Researcher: The target is a bacterial ferric uptake regulation protein. Its site spans the N-terminal helices and a separate patch of strands and loops.

The target sequence is: MANSNALRKAGLKVTTPRLRILEFLETSDQRHVTAEDVYRALLGTDEEVGLATIYRVLTQFEQAGMVQRHHFESERSVFELGTGVGPCHHDHLVCERCGAVLEFRDDAIEAAQQRIAAERGFKVTDHSLYIHGVCDTCQREAAERGR

The starting three-helix minibinder is: SNKNSPEYQKIEKKIMRMWIVFQRFYQKLKKLFKNGDYEEFEAVYKVFKSLYKRLHKLMKKNNFNPKLLKVLERQMKEIEKLYKKVKKALQ

Structure prediction before any mutation:
């Protein structure tokens, strides 16, 4: 999870470069990225970081269990968020009033998606469910104002 | 926009991943300010501001959920006010 709590739990100092690299990993469209991918994303920005530093930070993340390193084509390392660190297979409720995000997983929803996919001949590789609405807190606050 | 198109679904997924990370930073910054952890606040704020600029641009370009865009802008203004106080305290 891209926040300073993840770094602290890993025993790493909270620094802007580490936070930015972690945020890149969580928000990237690519599950597997190279140090060069990170470098290019930061190049020319206020957050520009040298390639050697990025590689060192990713290695520190690997040693702390925050990322997994894979060797691709024997000479190239790719990195992905470790199990339990990155996006889990969770669905999300999003409040349109306060922006809060509530994570959930429901076996009935998972089963329905698998059944629908099978009926249509789809092989499921990924899914995302975002339910927009108004959270309990915002509903109560609105009711208090309307009284 | 076509909310059922593959292009829209890809953009929504990207925006929501960024949104989730943004909300975690937002809550963390408020806690750091309350606790007086101003040096860490400054480090987290730099990434938060960068993420705000990227997320705001992406949401606006795609006319994505104007209600959430207003929330984003309000949260940024709130944190900027806190940051001004943090900067003054760290002088």
């Amino acid at each position: 999870m891209a926040n300073s709590n993840a770094l602290r739990k890993a025993g790493l100092k909270v620094t802007t470069p580490r936070l930015r690299i972690l945020e890149f990993l969580e928000t990237s469209d690519q599950r597997h990225v190279t140090a060069e991918d990170v470098y290019r994303a930061l190049l020319g920005t206020d957050e520009e970081v040298g390639l050697a530093t990025i590689y060192r930070v990713l290695t520190q993340f690997e040693q702390a269990g925050m990322v997994q390193r894979h060797h691709f084509e024997s000479e190239r390392s790719v990195f992905e968020l470790g199990t339990g660190v990155g996006p889990c297979h969770h669905d999300h409720l999003v409040c349109e009033r306060c922006g809060a995000v509530l994570e959930f997983r429901d076996d009935a929803i998972e089963a329905a998606q698998q059944r629908i996919a099978a009926e249509r001949g789809f092989k499921v590789t990924d899914h995302s469910l975002y339910i927009h609405g108004v959270c309990d807190t915002c509903q109560r606050e609105a009711a208090e104002r309307g009284r | 926009s076509n909310k059922n198109s593959p292009e829209y679904q890809k953009i929504e997924k990207k925006i929501m991943r960024m949104w989730i990370v943004f909300q975690r930073f937002y809550q963390k910054l408020k806690k750091l300010f309350k606790n007086g952890d101003y040096e860490e606040f400054e480090a987290v704020y730099k990434v938060f501001k960068s993420l705000y600029k990227r997320l705001h641009k992406l949401m606006k370009k795609n006319n994505f959920n104007p209600k959430l865009l207003k929330v984003l802008e309000r949260q940024m203004k709130e944190i900027e006010k806190l940051y001004k106080k943090v900067k003054k305290a760290l002088q």

Modeller: Every structure and binding effect here is a computational prediction, not a measurement. Mutation positions refer to the binder, and each design is compared with the template, the best so far.

Researcher: Take K to Y at position 13, F to W at position 25 and E to S at position 40. On the target, the lysine pairs with D126, the phenylalanine touches A2 and E23, and the glutamate engages S4, R8 and V14. Does this improve or spoil binding?

Modeller: It is predicted to spoil it. Both new rings find contacts, but the serine holds nothing steadily. Losing two salt bridges may explain it.

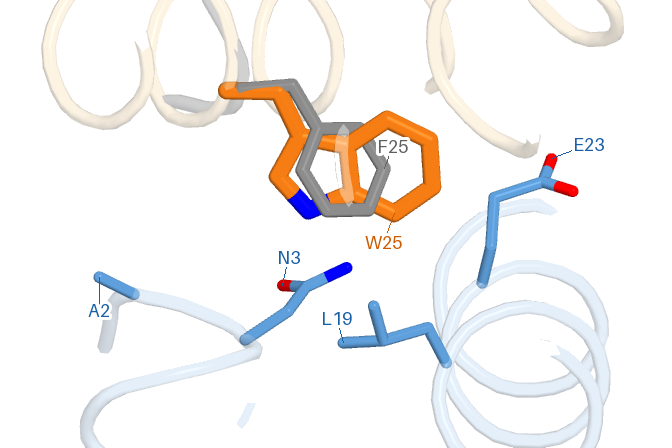
F to W at position 25, old side chain gray and new orange, with target A2, N3 and E23 in blue. Here and below, any dashes link polar atoms that lie close in one sampled model; the discussion ignores those that don't recur across predictions.

Researcher: Suppose we swap in K to L at position 14 and F to H at position 25. The lysine hydrogen-bonds to target T27's backbone, and the phenylalanine meets target A2 and E23. An upgrade?

Modeller: No, a large predicted downgrade. Both replacements only graze the target. Leucine's side chain cannot hydrogen-bond, and the more polar histidine probably packs less well.

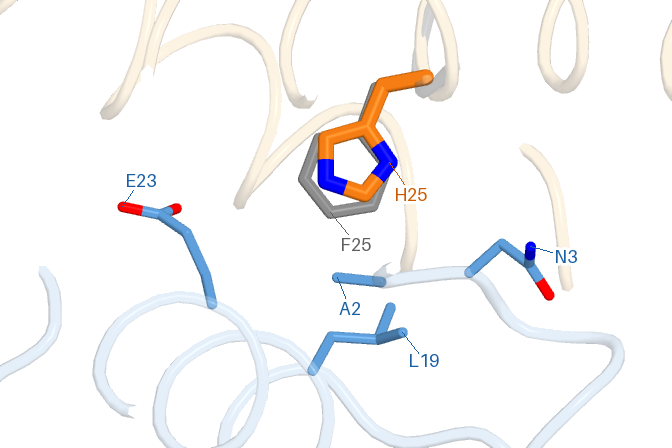
F to H at position 25, with target A2 and E23.

Researcher: Are M to R at position 18 and N to P at position 65 neutral? The methionine rests on target T27, and the asparagine hydrogen-bonds to target E96 and H132.

Modeller: Yes, about neutral in the prediction, so the template stays. Arginine bonds to T27's backbone as binder K14 lets go, perhaps an even trade. Proline loses the asparagine's bonds, which may be dispensable.

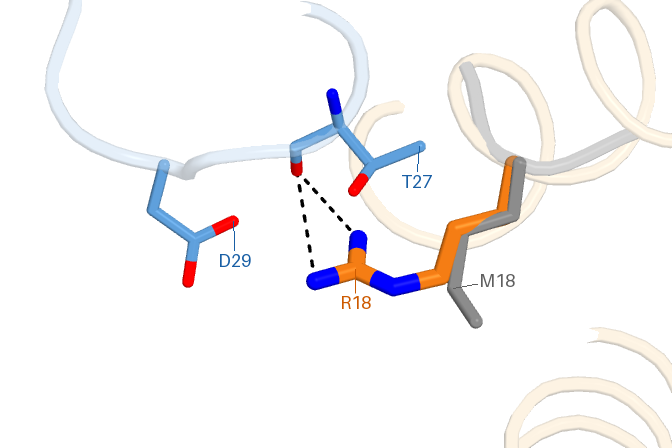
M to R at position 18, with target T27 and D29.

Researcher: Do A to I at position 43 and Q to N at position 75 help or hurt? The alanine's backbone bonds to target T16, and the glutamine bonds to target C98's backbone.

Modeller: They are predicted to help, and both enter the template. Isoleucine lies against target V14, T15 and T16, while asparagine hardly reaches C98. The added hydrophobic packing is the likelier cause.

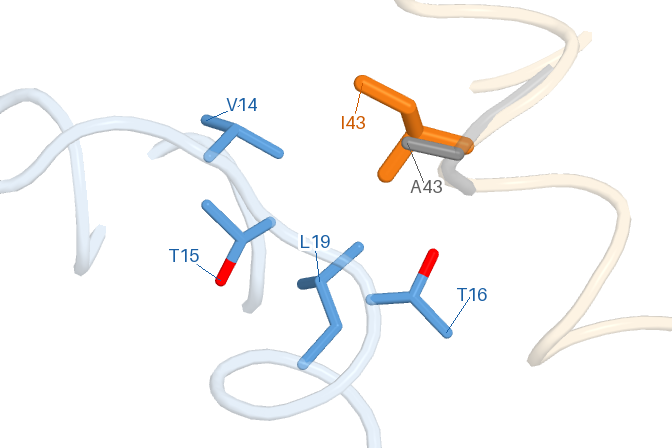
A to I at position 43, with target V14, T15 and T16.

Researcher: Would I to L at position 20, K to E at position 46 and L to V at position 68 be an upgrade? The isoleucine contacts target H92 and V101, the lysine brushes T16 and E47, and the leucine touches V94.

Modeller: No, a steep computed downgrade. Glutamate bonds to T16, but both new hydrophobic residues lose steady contact. The strand patch seems to need the right shape and reach.

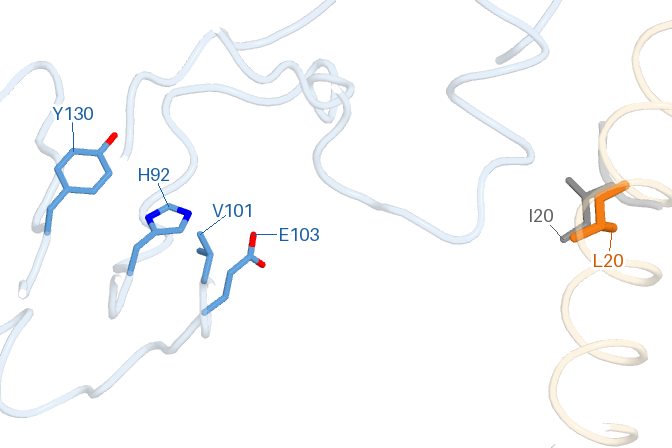
I to L at position 20, with target H92 and V101.

Researcher: Is it neutral to combine K to Y at position 13, I to R at position 20 and V to F at position 71? The originals contact target D126, H92 with V101, and C98, respectively.

Modeller: No, it is modelled as detrimental. Phenylalanine adds target G99, but tyrosine loses the salt bridge and arginine leaves V101 for E103. Either loss could be responsible.

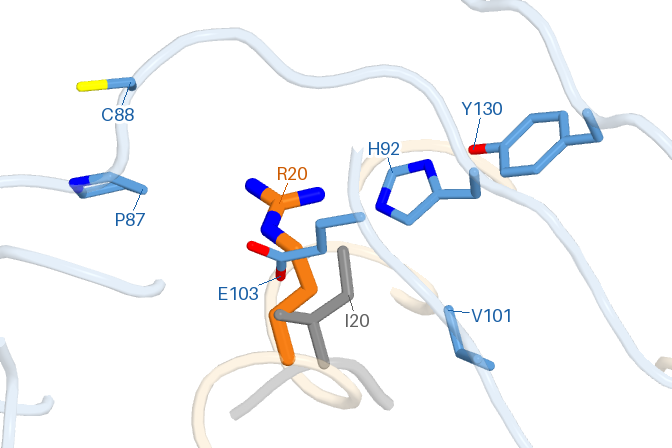
I to R at position 20, with target H92, V101 and E103.

Researcher: What about I to R at position 20 with I to T at position 43? These isoleucines cover target H92 and V101, and V14 through T16. Better or worse?

Modeller: Predicted binding is worse, although arginine gains a hydrogen bond to H92 and a salt bridge to target E103, and threonine still touches V14 and T15. Burying hydrophobic side chains may be worth more.

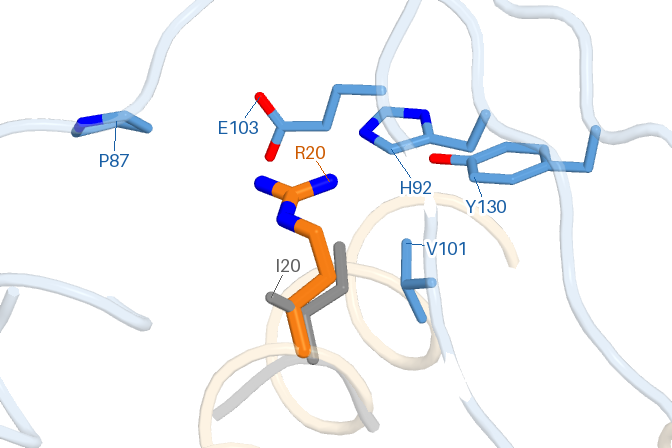
I to R at position 20, with target H92, V101 and E103.

Researcher: Suppose we use M to I at position 16 and S to N at position 50. The methionine spans target V94, Y130 and H132, and the serine hydrogen-bonds to target E47. An upgrade?

Modeller: No, a predicted downgrade. Isoleucine misses V94, and asparagine touches E47 without bonding. Methionine's flexible reach and serine's small hydroxyl probably fit better.

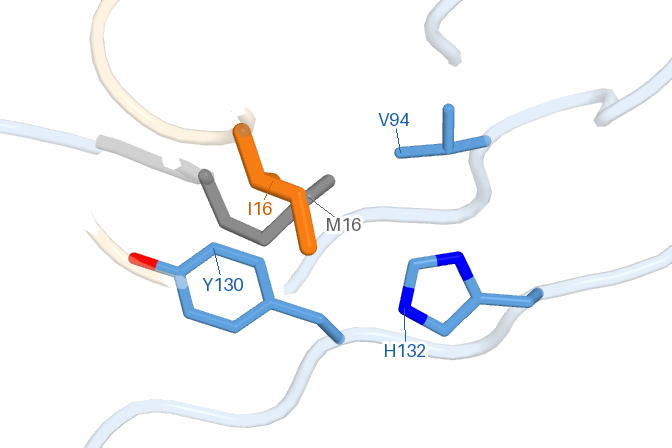
M to I at position 16, with target V94, Y130 and H132.

Researcher: Are K to Q at position 28 and L to F at position 51 neutral? The lysine bonds to target N5, and the leucine sits against target E23.

Modeller: No, they are computed to be very detrimental. Glutamine switches to target S4, and phenylalanine adds T27. Binder S50 loses its hydrogen bond, so the ring may displace the second helix.

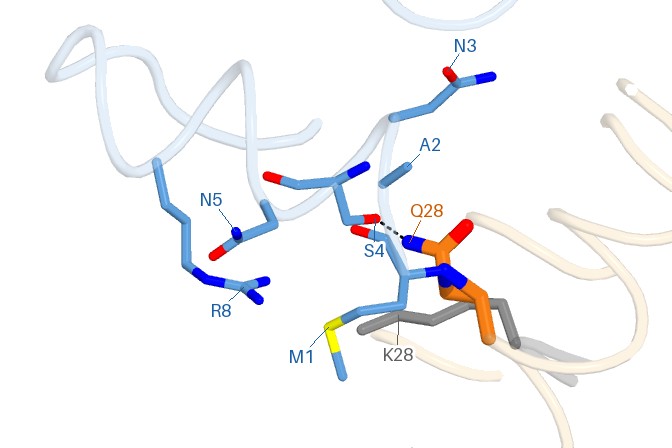
K to Q at position 28, with target S4 and N5.

Researcher: Take Q to L at position 23, K to R at position 28 and S to H at position 50. The glutamine touches target G99 and V101, the lysine bonds to N5, and the serine to E47. Does binding improve or suffer?

Modeller: It is expected to suffer. Leucine shifts to target A100 and V101, and arginine bonds to S4 but nears the positive R8. Repulsion could contribute, as could histidine losing the E47 bond.

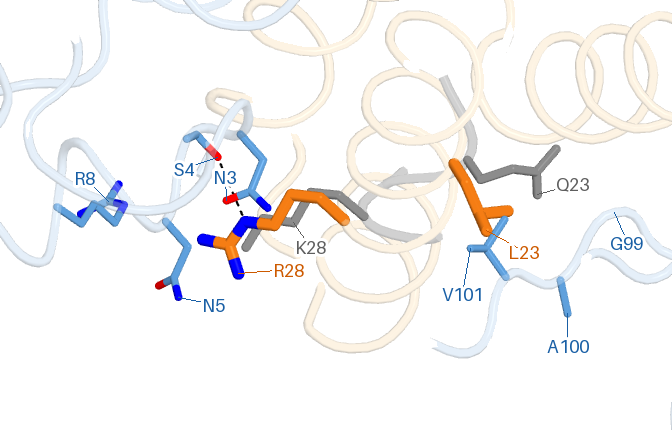
K to R at position 28 and Q to L at position 23, with target S4, R8, A100 and V101.

Researcher: Would R to Q at position 17 and R to V at position 54 be an upgrade? They form salt bridges with target D29 and E23, respectively, though the second also lies near target R20.

Modeller: No, a severe predicted downgrade. The binder's placement becomes too uncertain to describe contacts. Positive charge facing these acids may help anchor it.

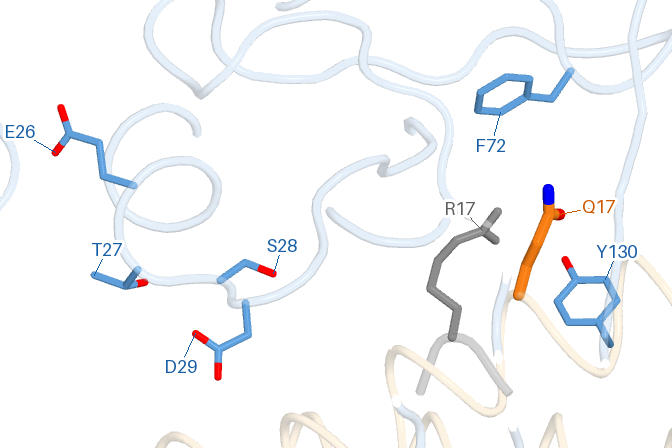
R to Q at position 17, with target E26, T27 and D29.

Researcher: Is K to L at position 28 with S to R at position 50 neutral? The originals hydrogen-bond to target N5 and E47.

Modeller: No, it is strongly detrimental in the model. Leucine merely touches target A2, and arginine lands beside target R20. Two lost bonds and neighboring positive charges are plausible causes.

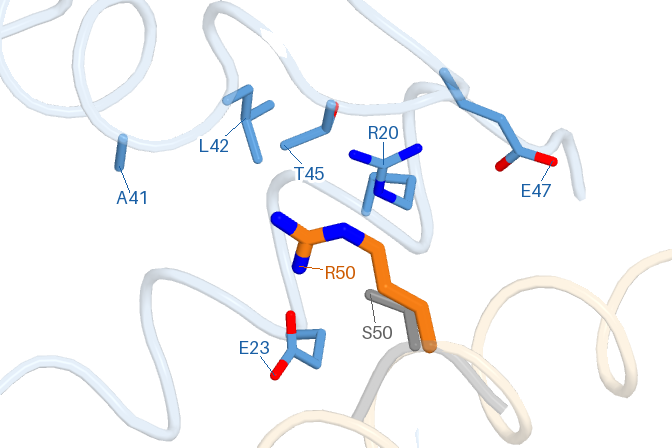
S to R at position 50, with target R20, T45 and E47.

Researcher: Do V to Y at position 21 and V to W at position 44 help or hurt? The first valine contacts target E26 and T27, the second L19.

Modeller: They are predicted to hurt badly. Both rings touch more of the target, but binder F25 and E40 lose contacts, which suggests crowding.

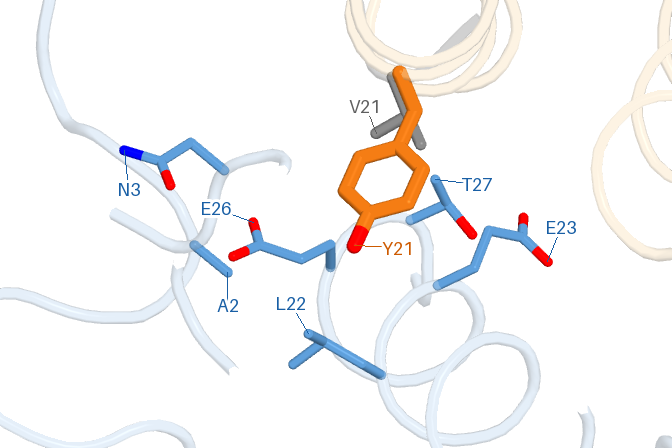
V to Y at position 21, with target E23, E26 and T27.

Researcher: Suppose we make V to A at position 21 and K to N at position 28. The valine meets target E26 and T27, and the lysine bonds to N5. An upgrade?

Modeller: Yes, a predicted upgrade, and both join the template. Alanine makes little contact, while asparagine touches target N3 and bonds to S4's side chain and backbone. Shorter residues may let the helix settle closer, though neither is tested alone.

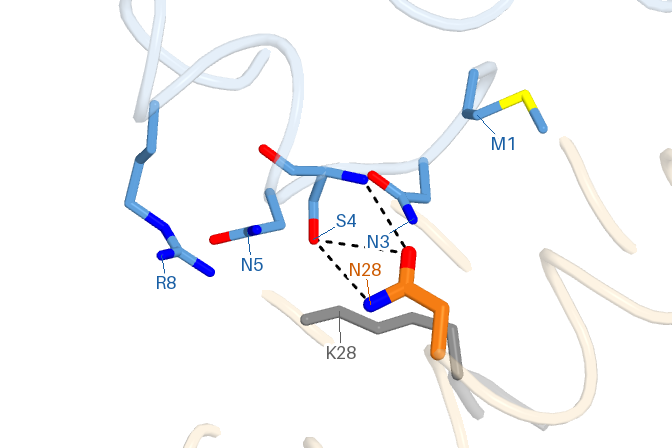
K to N at position 28, with target N3, S4 and N5.

Researcher: Are K to H at position 13 and K to E at position 46 neutral? The first lysine pairs with target D126, and the second touches T16.

Modeller: No, the computed loss is large. Histidine bonds to target S128 and Y130, but glutamate has little contact, and the salt bridges to target D126 and D29 disappear. Removing positive charge may be costly here.

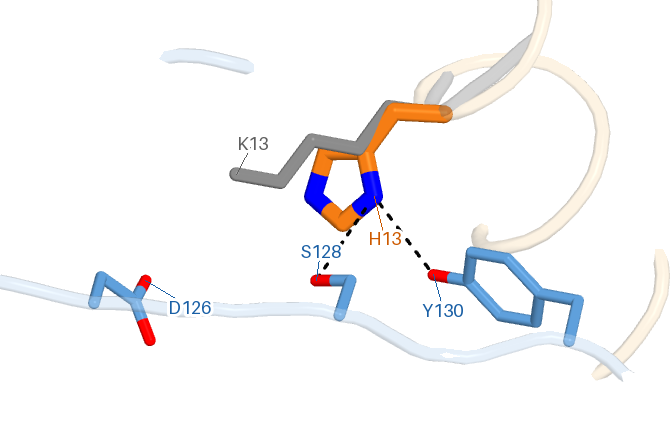
K to H at position 13, with target D126, S128 and Y130.

Researcher: Take W to F at position 19, R to S at position 24 and Q to N at position 27. The tryptophan bonds to target G99's backbone. The arginine touches target M1 and N3 and pairs with E26 and E103. The glutamine has no lasting contact. Better or worse?

Modeller: Predicted binding is better, and all three enter the template. Phenylalanine packs against target V94 and G99, whose backbone now bonds to binder Q23. Serine bonds to target A2's backbone and N3, while asparagine stays uninvolved. A closer fit may outweigh the lost salt bridges.

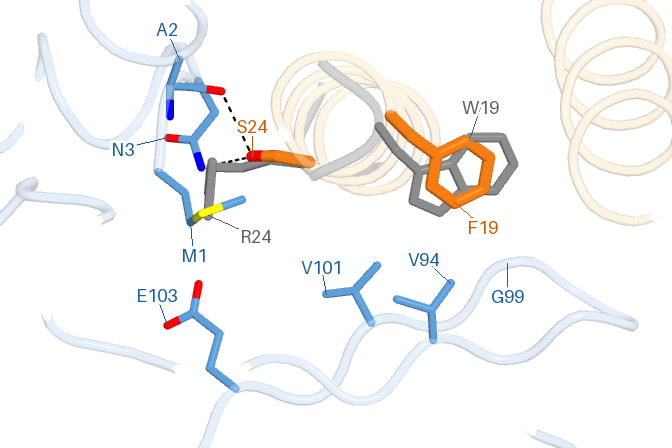
R to S at position 24 and W to F at position 19, with target A2, N3, V94 and G99.

Researcher: Would E to P at position 40 and R to K at position 74 be an upgrade? The glutamate engages target S4, R8 and V14, and the arginine bonds to target R97's backbone.

Modeller: No, a major predicted downgrade. Neither replacement keeps steady contact, and binder S24 and N28 lose bonds to the target's backbone. Proline, like serine earlier, cannot pair with R8, and it may also distort the helix.

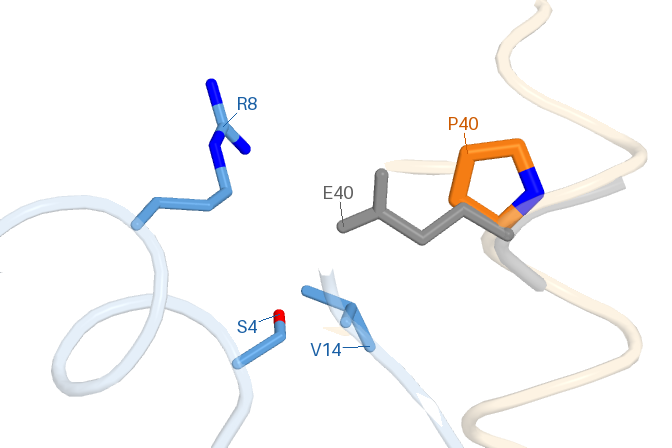
E to P at position 40, with target S4, R8 and V14.

Researcher: Which design is best overall, and what does this target want?

Modeller: The current template, predicted to bind far better than the start, with a confidently modelled interface. It adds F19, A21, S24, N27, N28, I43 and N75.

Its sequence is: SNKNSPEYQKIEKKIMRMFIAFQSFYNNLKKLFKNGDYEEFEIVYKVFKSLYKRLHKLMKKNNFNPKLLKVLERNMKEIEKLYKKVKKALQ

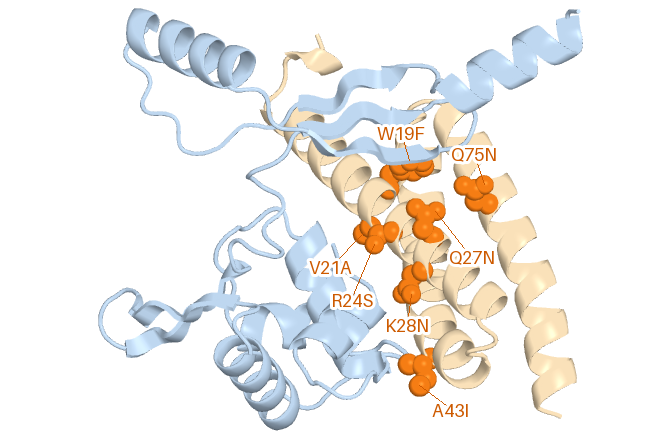
The final complex, target pale blue and binder pale orange, with changed side chains as orange spheres.

Since the mutations come in groups, individual roles are inferred. The predictions favor well-fitting hydrophobic residues: binder M16, F19, I20 and L68 on the strand patch, F25 by target A2 and E23, and I43 over target V14 to T16. They favor small polar residues at positions 24 and 28 for the target's N-terminus, and at 50 for target E47. Binder E40 and R54 supply salt bridges to target R8 and E23, and positive residues at 13 and 17 seem worth keeping, although their bridges are absent from the final model.

The predictions discourage large rings at positions 21, 44 and 51, glutamate at 46, and new arginines beside target R8 or R20. Extra contacts appear to help only when the surrounding fit survives.